Biochemist: The target is a lipocalin-like domain-containing protein from a Bacteroidales bacterium, possibly just one domain of it: MNPFTKLIFLCSILAIMASSCDDEPIETDPAKAILGKWILIEMRGMGTIKIKPNGSYIEYLKDGIMRRYDALDKEMKYTIYYFADSTLNVRIAYFEEDGTELWQKYLFKFSDKNSILTTDMSPWADAMFDVFVEKRIE

The starting design is a 69-residue minibinder: MRERIYRIFMELPPEEAIEELEEVKEGLERTIVEAKRRGLSDEDAADLYRLVDHTIILLKYIRAELAAQ

Predicted structure:
Amino acid sequence: MNPFTKLIFLCSILAIMASSCDDEPIETDPAKAILGKWILIEMRGMGTIKIKPNGSYIEYLKDGIMRRYDALDKEMKYTIYYFADSTLNVRIAYFEEDGTELWQKYLFKFSDKNSILTTDMSPWADAMFDVFVEKRIE
Amino acid sequence: MRERIYRIFMELPPEEAIEELEEVKEGLERTIVEAKRRGLSDEDAADLYRLVDHTIILLKYIRAELAAQ
Repeated sequence: MNPFTKLIFLCSILAIMASSCDDEPIETDPAKAILGKWILIEMRGMGTIKIKPNGSYIEYLKDGIMRRYDALDKEMKYTIYYFADSTLNVRIAYFEEDGTELWQKYLFKFSDKNSILTTDMSPWADAMFDVFVEKRIE
Repeated sequence: MRERIYRIFMELPPEEAIEELEEVKEGLERTIVEAKRRGLSDEDAADLYRLVDHTIILLKYIRAELAAQ
């Protein structure tokens, strides 16, 4: 085996290793991509408000469970969510006295290798803020 | 109501804004309870709830900024 053949073989091995690292696919299933912890960094609507990290976070768990940690009050609150028809659906309130549930529907977009989540409720709600930008922290 | 909440957030000094937004939040919460007794629709309840939720987010923002001073 001549030196040139050895070099080509070694370069091929390195290219395969680098290609394998570079070829790892970005998750395309929203129900998997949303899992983890996120912080709100921006709200849009009547104006744009940029929010600095303050210890609070949103966590999407498997099995359609989500929770919000409020660092100011040191409280964790749980609710439920699901994906349907290319929308994210979150239960925003539950009234125990009559069992009424209030749900909010969002358009959603993952960007920056699924590290940014942008949600937009404007098709279904006329709210003070209707677009929310969240950054993954875990 | 949302214009009032937003103006309070944008225009008042932080300590005054917190006080005013807490009063607004409490008033909205009472309104939700009373409106539910009167048969408020689910859509109208959701609108009021979103106002409360967004007011809470603004309160958290202001308090975080004060704590950073």

What does the site look like?

Structural biologist: It spans several strands and loops. The binder's helix 1 lies against the target's Met46, Ile49 and the loop from Asp126 to Phe129. Helix 2 reaches the target's Phe95 and Asp98, while helix 3 runs from Ile92 and Ala93 past Phe132 and Met43 to Ile51 and Asp70. All structures and outcomes here are computed, not measured.

Biochemist: How would you classify the first swap, K36R?

Structural biologist: As affinity-enhancing, by prediction. On the binder's helix 2, Lys36 rests on the target's Phe95, forms a salt bridge with Asp98 and hydrogen-bonds to Thr100. Arginine gives up that hydrogen bond but pairs with both Glu97 and Asp98, and the binder's Asp42 now meets the target's Leu102. The broad guanidinium group may suit this acidic loop. K36R joins the running best.

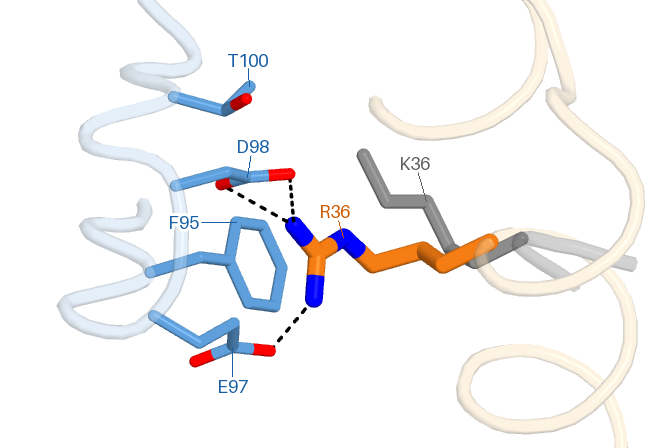
K36R with the target's Phe95, Glu97, Asp98 and Thr100, showing the old side chain in gray, the new in orange and target residues in blue. Here and below, any dashes link polar atoms that lie close in one sampled model; the text goes by what most predictions agree on, which may be fewer bonds.

Biochemist: Does binding survive R2E intact?

Structural biologist: No, it is predicted to weaken sharply. Arg2, on helix 1, lies against the target's Met46 and Met128, forms a salt bridge with Asp126 and hydrogen-bonds to the backbone of Asp126 and Ala127. Glutamate keeps no stable contact, and the binder shifts. Repulsion from Asp126 is a likely contributor. Arginine stays.

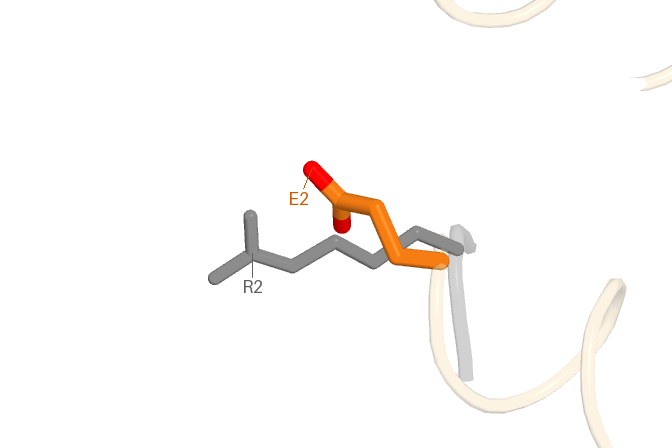
R2E, with the old binder laid onto the new pose and no target residue near enough to draw.

Biochemist: What does R36H do to binding?

Structural biologist: Nothing notable in the prediction. Histidine trades both salt bridges for a hydrogen bond to the target's Asp98, while touching Phe95 and Thr100. So the second salt bridge is an incomplete explanation for arginine's advantage. A flat, polar group beside Phe95 may be what counts. The running best keeps Arg36.

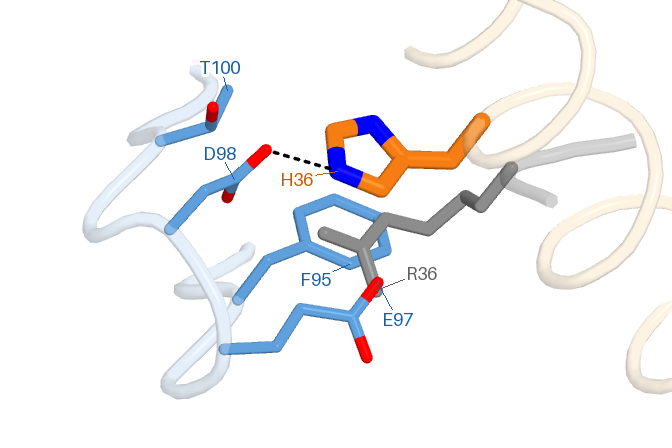
R36H with the target's Phe95, Glu97, Asp98 and Thr100.

Biochemist: Which class does R2K fall into?

Structural biologist: The model makes it affinity-enhancing. Lysine retains the salt bridge to the target's Asp126 and still lies against Met46 and Met128, though arginine's backbone hydrogen bonds are absent. The positive charge is preserved, but the contacts don't explain the improvement. The running best is now R2K+K36R.

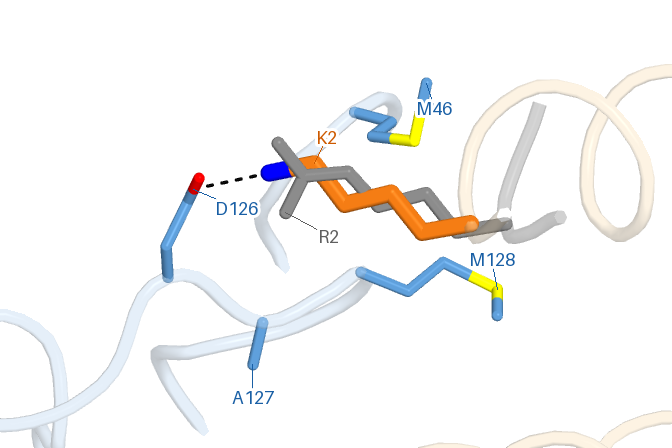
R2K with the target's Met46, Asp126, Ala127 and Met128.

Biochemist: Does binding come through A45M unharmed?

Structural biologist: No, the predicted loss is large. Ala45, on the binder's helix 3, sits against the target's Leu102. With methionine there, the binder can't be placed reliably. I infer that the gap fits a methyl group and not much more. Alanine stays.

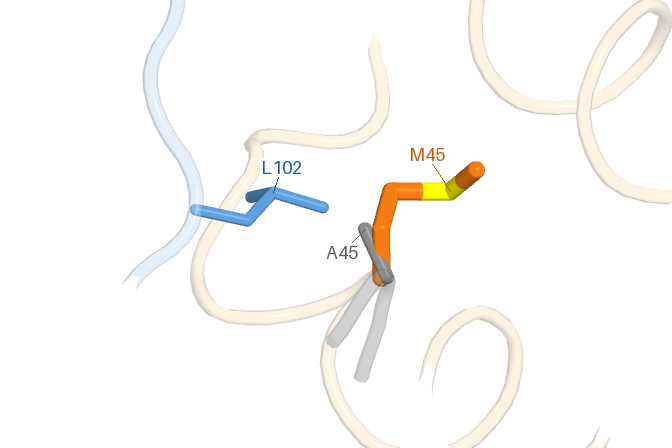
A45M laid onto the earlier design's pose, with the target's Leu102.

Biochemist: What is the effect of I5W?

Structural biologist: It greatly weakens predicted binding. Ile5, on helix 1, makes a hydrophobic contact with the target's Met128, and the tryptophan variant has no trustworthy bound arrangement. The indole is hydrophobic too, but may be too bulky to sit against that loop. The swap is dropped.

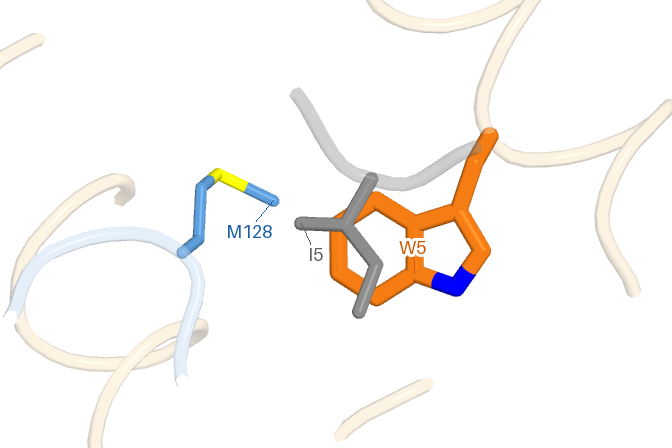
I5W with the target's Met128.

Biochemist: Is K2I enhancing, reducing or neutral?

Structural biologist: Strongly affinity-reducing, as computed. Isoleucine might in principle suit the target's Met46 and Met128, but it can't replace lysine's salt bridge to Asp126, and no convincing complex emerges. That suggests hydrophobic contact alone isn't enough here. Lys2 remains.

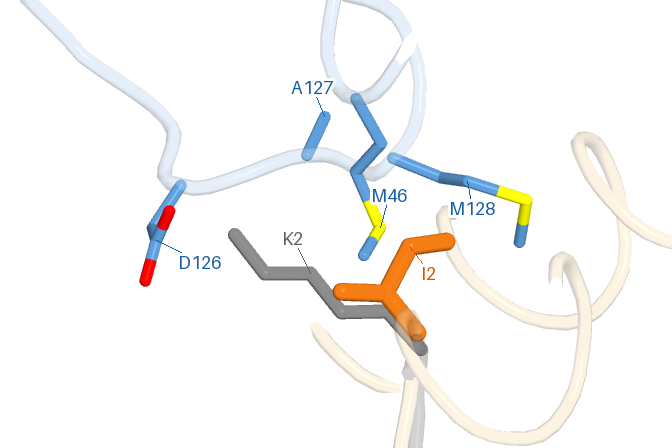
K2I laid onto the earlier design's pose, with the target's Met46, Asp126, Ala127 and Met128.

Biochemist: Does binding hold up with A46M?

Structural biologist: Yes, it is predicted to stay about level. The binder's Ala46, on helix 3, only grazes the target's Leu102, and methionine makes fuller contact. The binder also shifts: its Phe9, Glu29 and Val33 pick up the target's Met128, Phe95 and Glu97, respectively. Meanwhile, its Lys2 and Glu3 leave the target's Met46, and Lys2 also leaves Met128. Gains and losses seem to cancel, so the swap isn't kept.

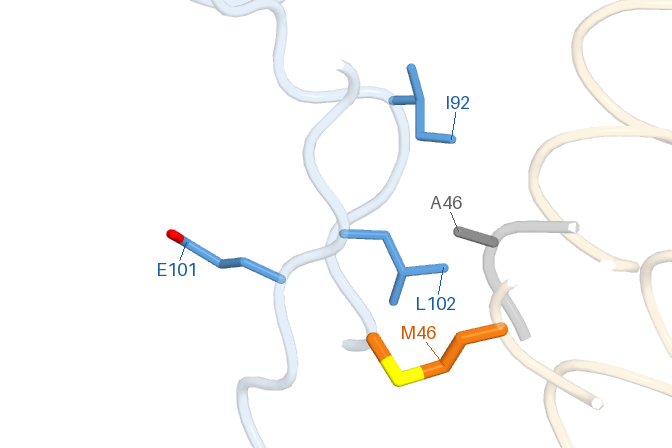
A46M with the target's Ile92, Glu101 and Leu102.

Biochemist: What happens with K2W?

Structural biologist: Modelled binding weakens a great deal. Tryptophan touches the target's Ala127 and Met128 and hydrogen-bonds to the Asp126 backbone, but the salt bridge and the Met46 contact are gone. On helix 3, the binder's Arg50 gains packing against the target's Gln104 and His54 gains a hydrogen bond to the Phe129 backbone, while Leu58 loses Phe129. Glutamate, isoleucine and tryptophan all lack the positive charge, which points to position 2 needing it. Lysine stays.

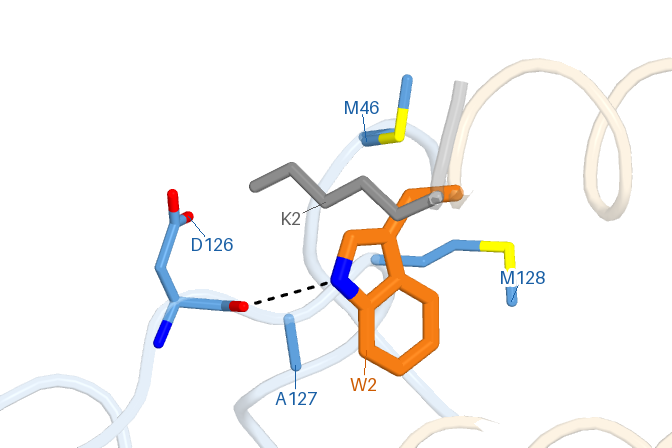
K2W with the target's Met46, Asp126, Ala127 and Met128.

Biochemist: How would you class Y49F?

Structural biologist: Neutral, by prediction. On helix 3, either ring lies against the target's Ile92 and Ala93. Tyrosine's hydrogen bond to the Ile92 backbone, seen in the starting design, is already absent in the running best, so the hydroxyl appears dispensable. Tyr49 is retained.

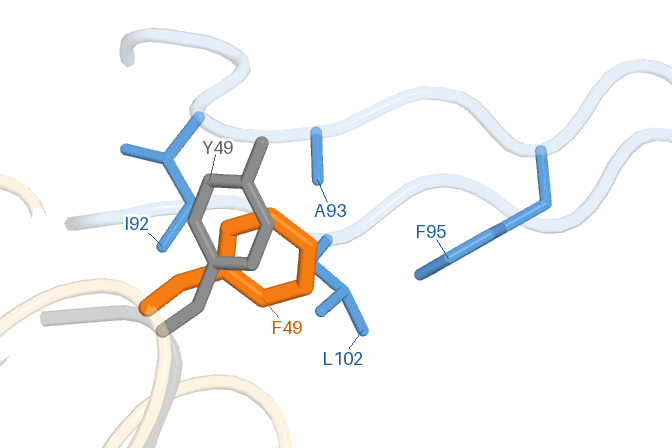
Y49F with the target's Ile92, Ala93, Phe95 and Leu102.

Biochemist: Does binding survive A64M?

Structural biologist: Yes, intact in the model. Ala64, late in helix 3, just brushes the target's Asn54 and Leu72. Methionine contacts both and adds Ala71, and the binder's His54 picks up the target's Met128. There seems to be room at this edge, but filling it brings no clear benefit. The running best is unchanged.

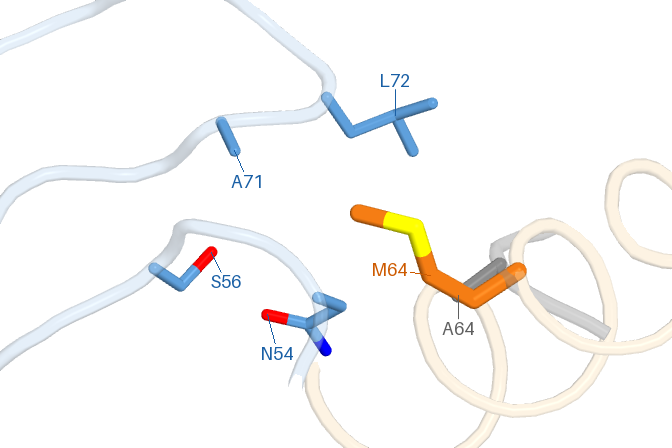
A64M with the target's Asn54, Ser56, Ala71 and Leu72.

Biochemist: What does I5E do?

Structural biologist: It is expected to weaken binding severely. Glutamate loses isoleucine's hold on the target's Met128, and the binder's Lys2 loses Met46, Met128 and its salt bridge to Asp126. Helix 2 gains contacts with the target's Phe95, Glu96 and Asp98, but they don't compensate. A carboxylate is a poor partner for methionine, and losing this hydrophobic contact may loosen the start of helix 1. Ile5 stays.

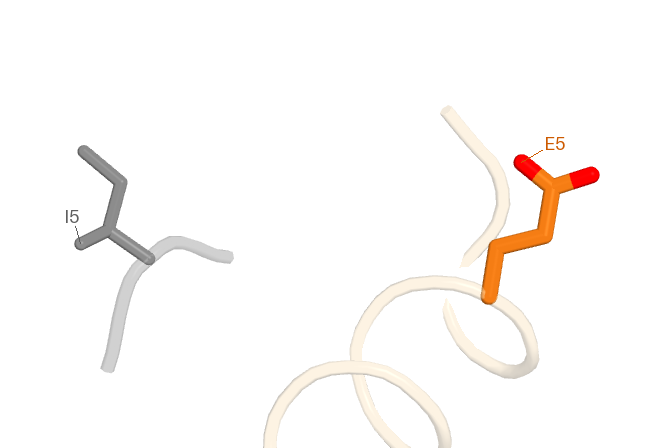
I5E, with the old binder laid onto the new pose and no target residue within drawing range.

Biochemist: Where does I5F fall?

Structural biologist: It is heavily affinity-reducing in the prediction. Phenylalanine takes the place of the isoleucine facing the target's Met128 and, as with tryptophan, the binder's placement becomes uncertain. With two aromatics and an acid all faring badly, I read this position as favoring a compact aliphatic side chain. We keep isoleucine.

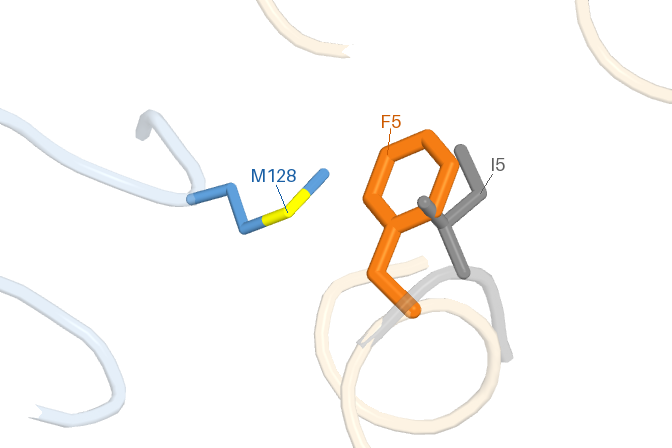
I5F laid onto the earlier design's pose, with the target's Met128.

Biochemist: Does binding survive Y61N intact?

Structural biologist: Yes, and it is predicted to improve. Tyr61, on helix 3, lies on the target's Ile49 and Ile51. Asparagine keeps Ile51 and hydrogen-bonds to the backbone of Lys50 and Lys52. Its short amide can both donate and accept, which suits exposed backbone.

The smaller residue may also let the helix settle closer, since the binder's Ile57, Lys60 and Glu65 gain the target's Leu40, Leu72 and Lys52, respectively. On helix 1, Lys2 loses the target's Met46 and Tyr6 loses a contact with Met128. The running best becomes R2K+K36R+Y61N.

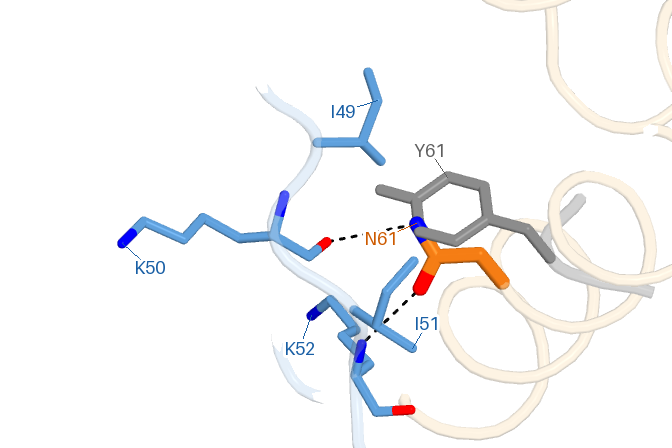
Y61N with the target's Ile49, Lys50, Ile51 and Lys52.

Biochemist: What does A46M do on this background?

Structural biologist: Computed binding again holds steady. Alanine makes only glancing contact with the target's Ile92 and Leu102, while methionine sits against Leu102 and the binder shifts. The binder's Tyr6 and Phe9 gain the target's Met128, and Phe9 also gains Phe129. However, Lys2 and Ile5 lose Met128, and Glu3 loses the target's Met46. It looks like another even trade, and alanine stays.

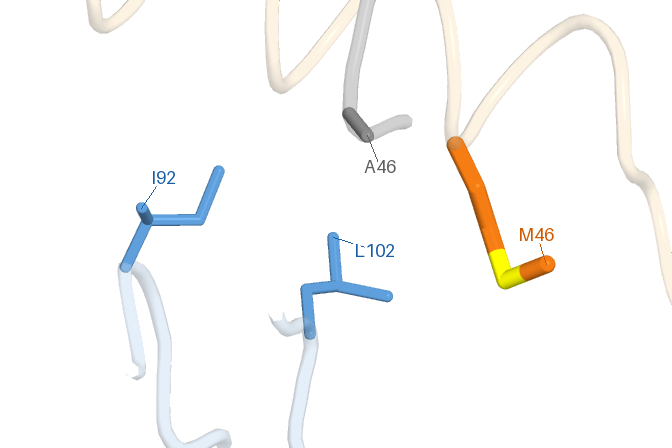
A46M with the target's Ile92 and Leu102.

Biochemist: How do you classify H54Q?

Structural biologist: Affinity-reducing, with a large predicted drop. The binder's His54, midway along helix 3, nestles against the target's Phe129 and Phe132. The glutamine variant yields no dependable complex. Glutamine can mimic some of histidine's hydrogen bonding but has no ring, so the imidazole's fit against those phenylalanines probably matters. The swap is dropped.

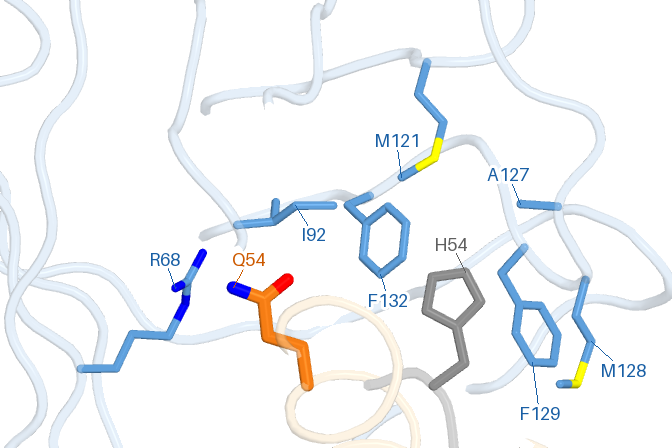
H54Q laid onto the earlier design's pose, with the target's Arg68, Ile92, Met121, Ala127, Met128, Phe129 and Phe132.

Biochemist: Does binding hold up with H54W?

Structural biologist: No, it falls steeply in the model. Tryptophan keeps the target's Phe132 and reaches Leu40 and Met43, but loses Phe129, and the binder moves. Helix 2 gains contacts with the target's Phe95 and Asp98, while the binder's Lys2 and Ile5 lose Met128 and Glu3 loses the target's Met46. Being aromatic is apparently not enough, and the ring may need to be small. Histidine stays.

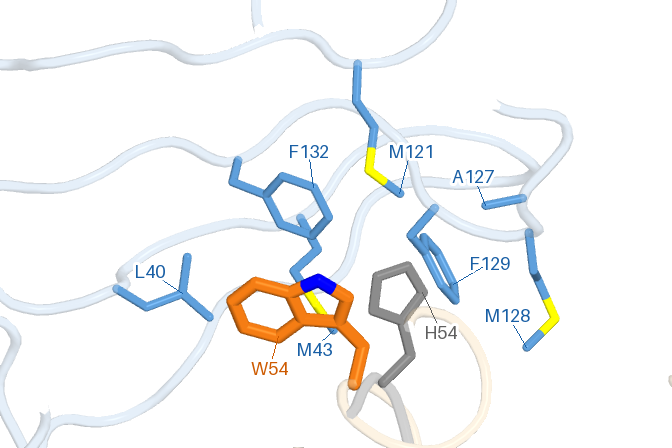
H54W with the target's Leu40, Met43, Met121, Ala127, Met128, Phe129 and Phe132.

Biochemist: Which design comes out best overall?

Structural biologist: R2K+K36R+Y61N. It is predicted to bind far better than the starting design, and its interface is modelled with confidence. Its sequence is: MKERIYRIFMELPPEEAIEELEEVKEGLERTIVEARRRGLSDEDAADLYRLVDHTIILLKNIRAELAAQ

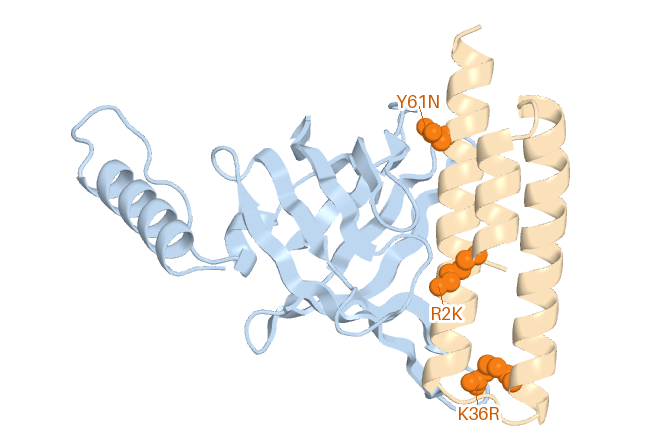
The whole final complex, with the target pale blue, the binder pale orange and the side chains that differ from the start as orange spheres.

Biochemist: So what does this target want from a binder?

Structural biologist: On helix 1, the predictions favor a positive charge at position 2 facing the target's Asp126, with lysine ahead of arginine, and a compact hydrophobic residue like Ile5 against Met128. On helix 2, they favor arginine at 36 beside the target's Phe95 and Asp98, though histidine does about as well.

On helix 3, they favor a small residue at 45 against the target's Leu102, tyrosine or phenylalanine at 49 by Ala93, and histidine at 54 against Phe129 and Phe132. At 61, they favor asparagine bonding to the target's Lys50 and Lys52 backbone. The binder's Tyr6, Phe9, Arg50, Ile57, Leu58 and Lys60 also line the interface, but their preferences are untested.

The predictions argue against removing the positive charge at 2, putting an acid or aromatic at 5, enlarging 45, or replacing His54 with glutamine or tryptophan. Methionine is tolerated at 46 and 64, but brings no predicted gain in binding.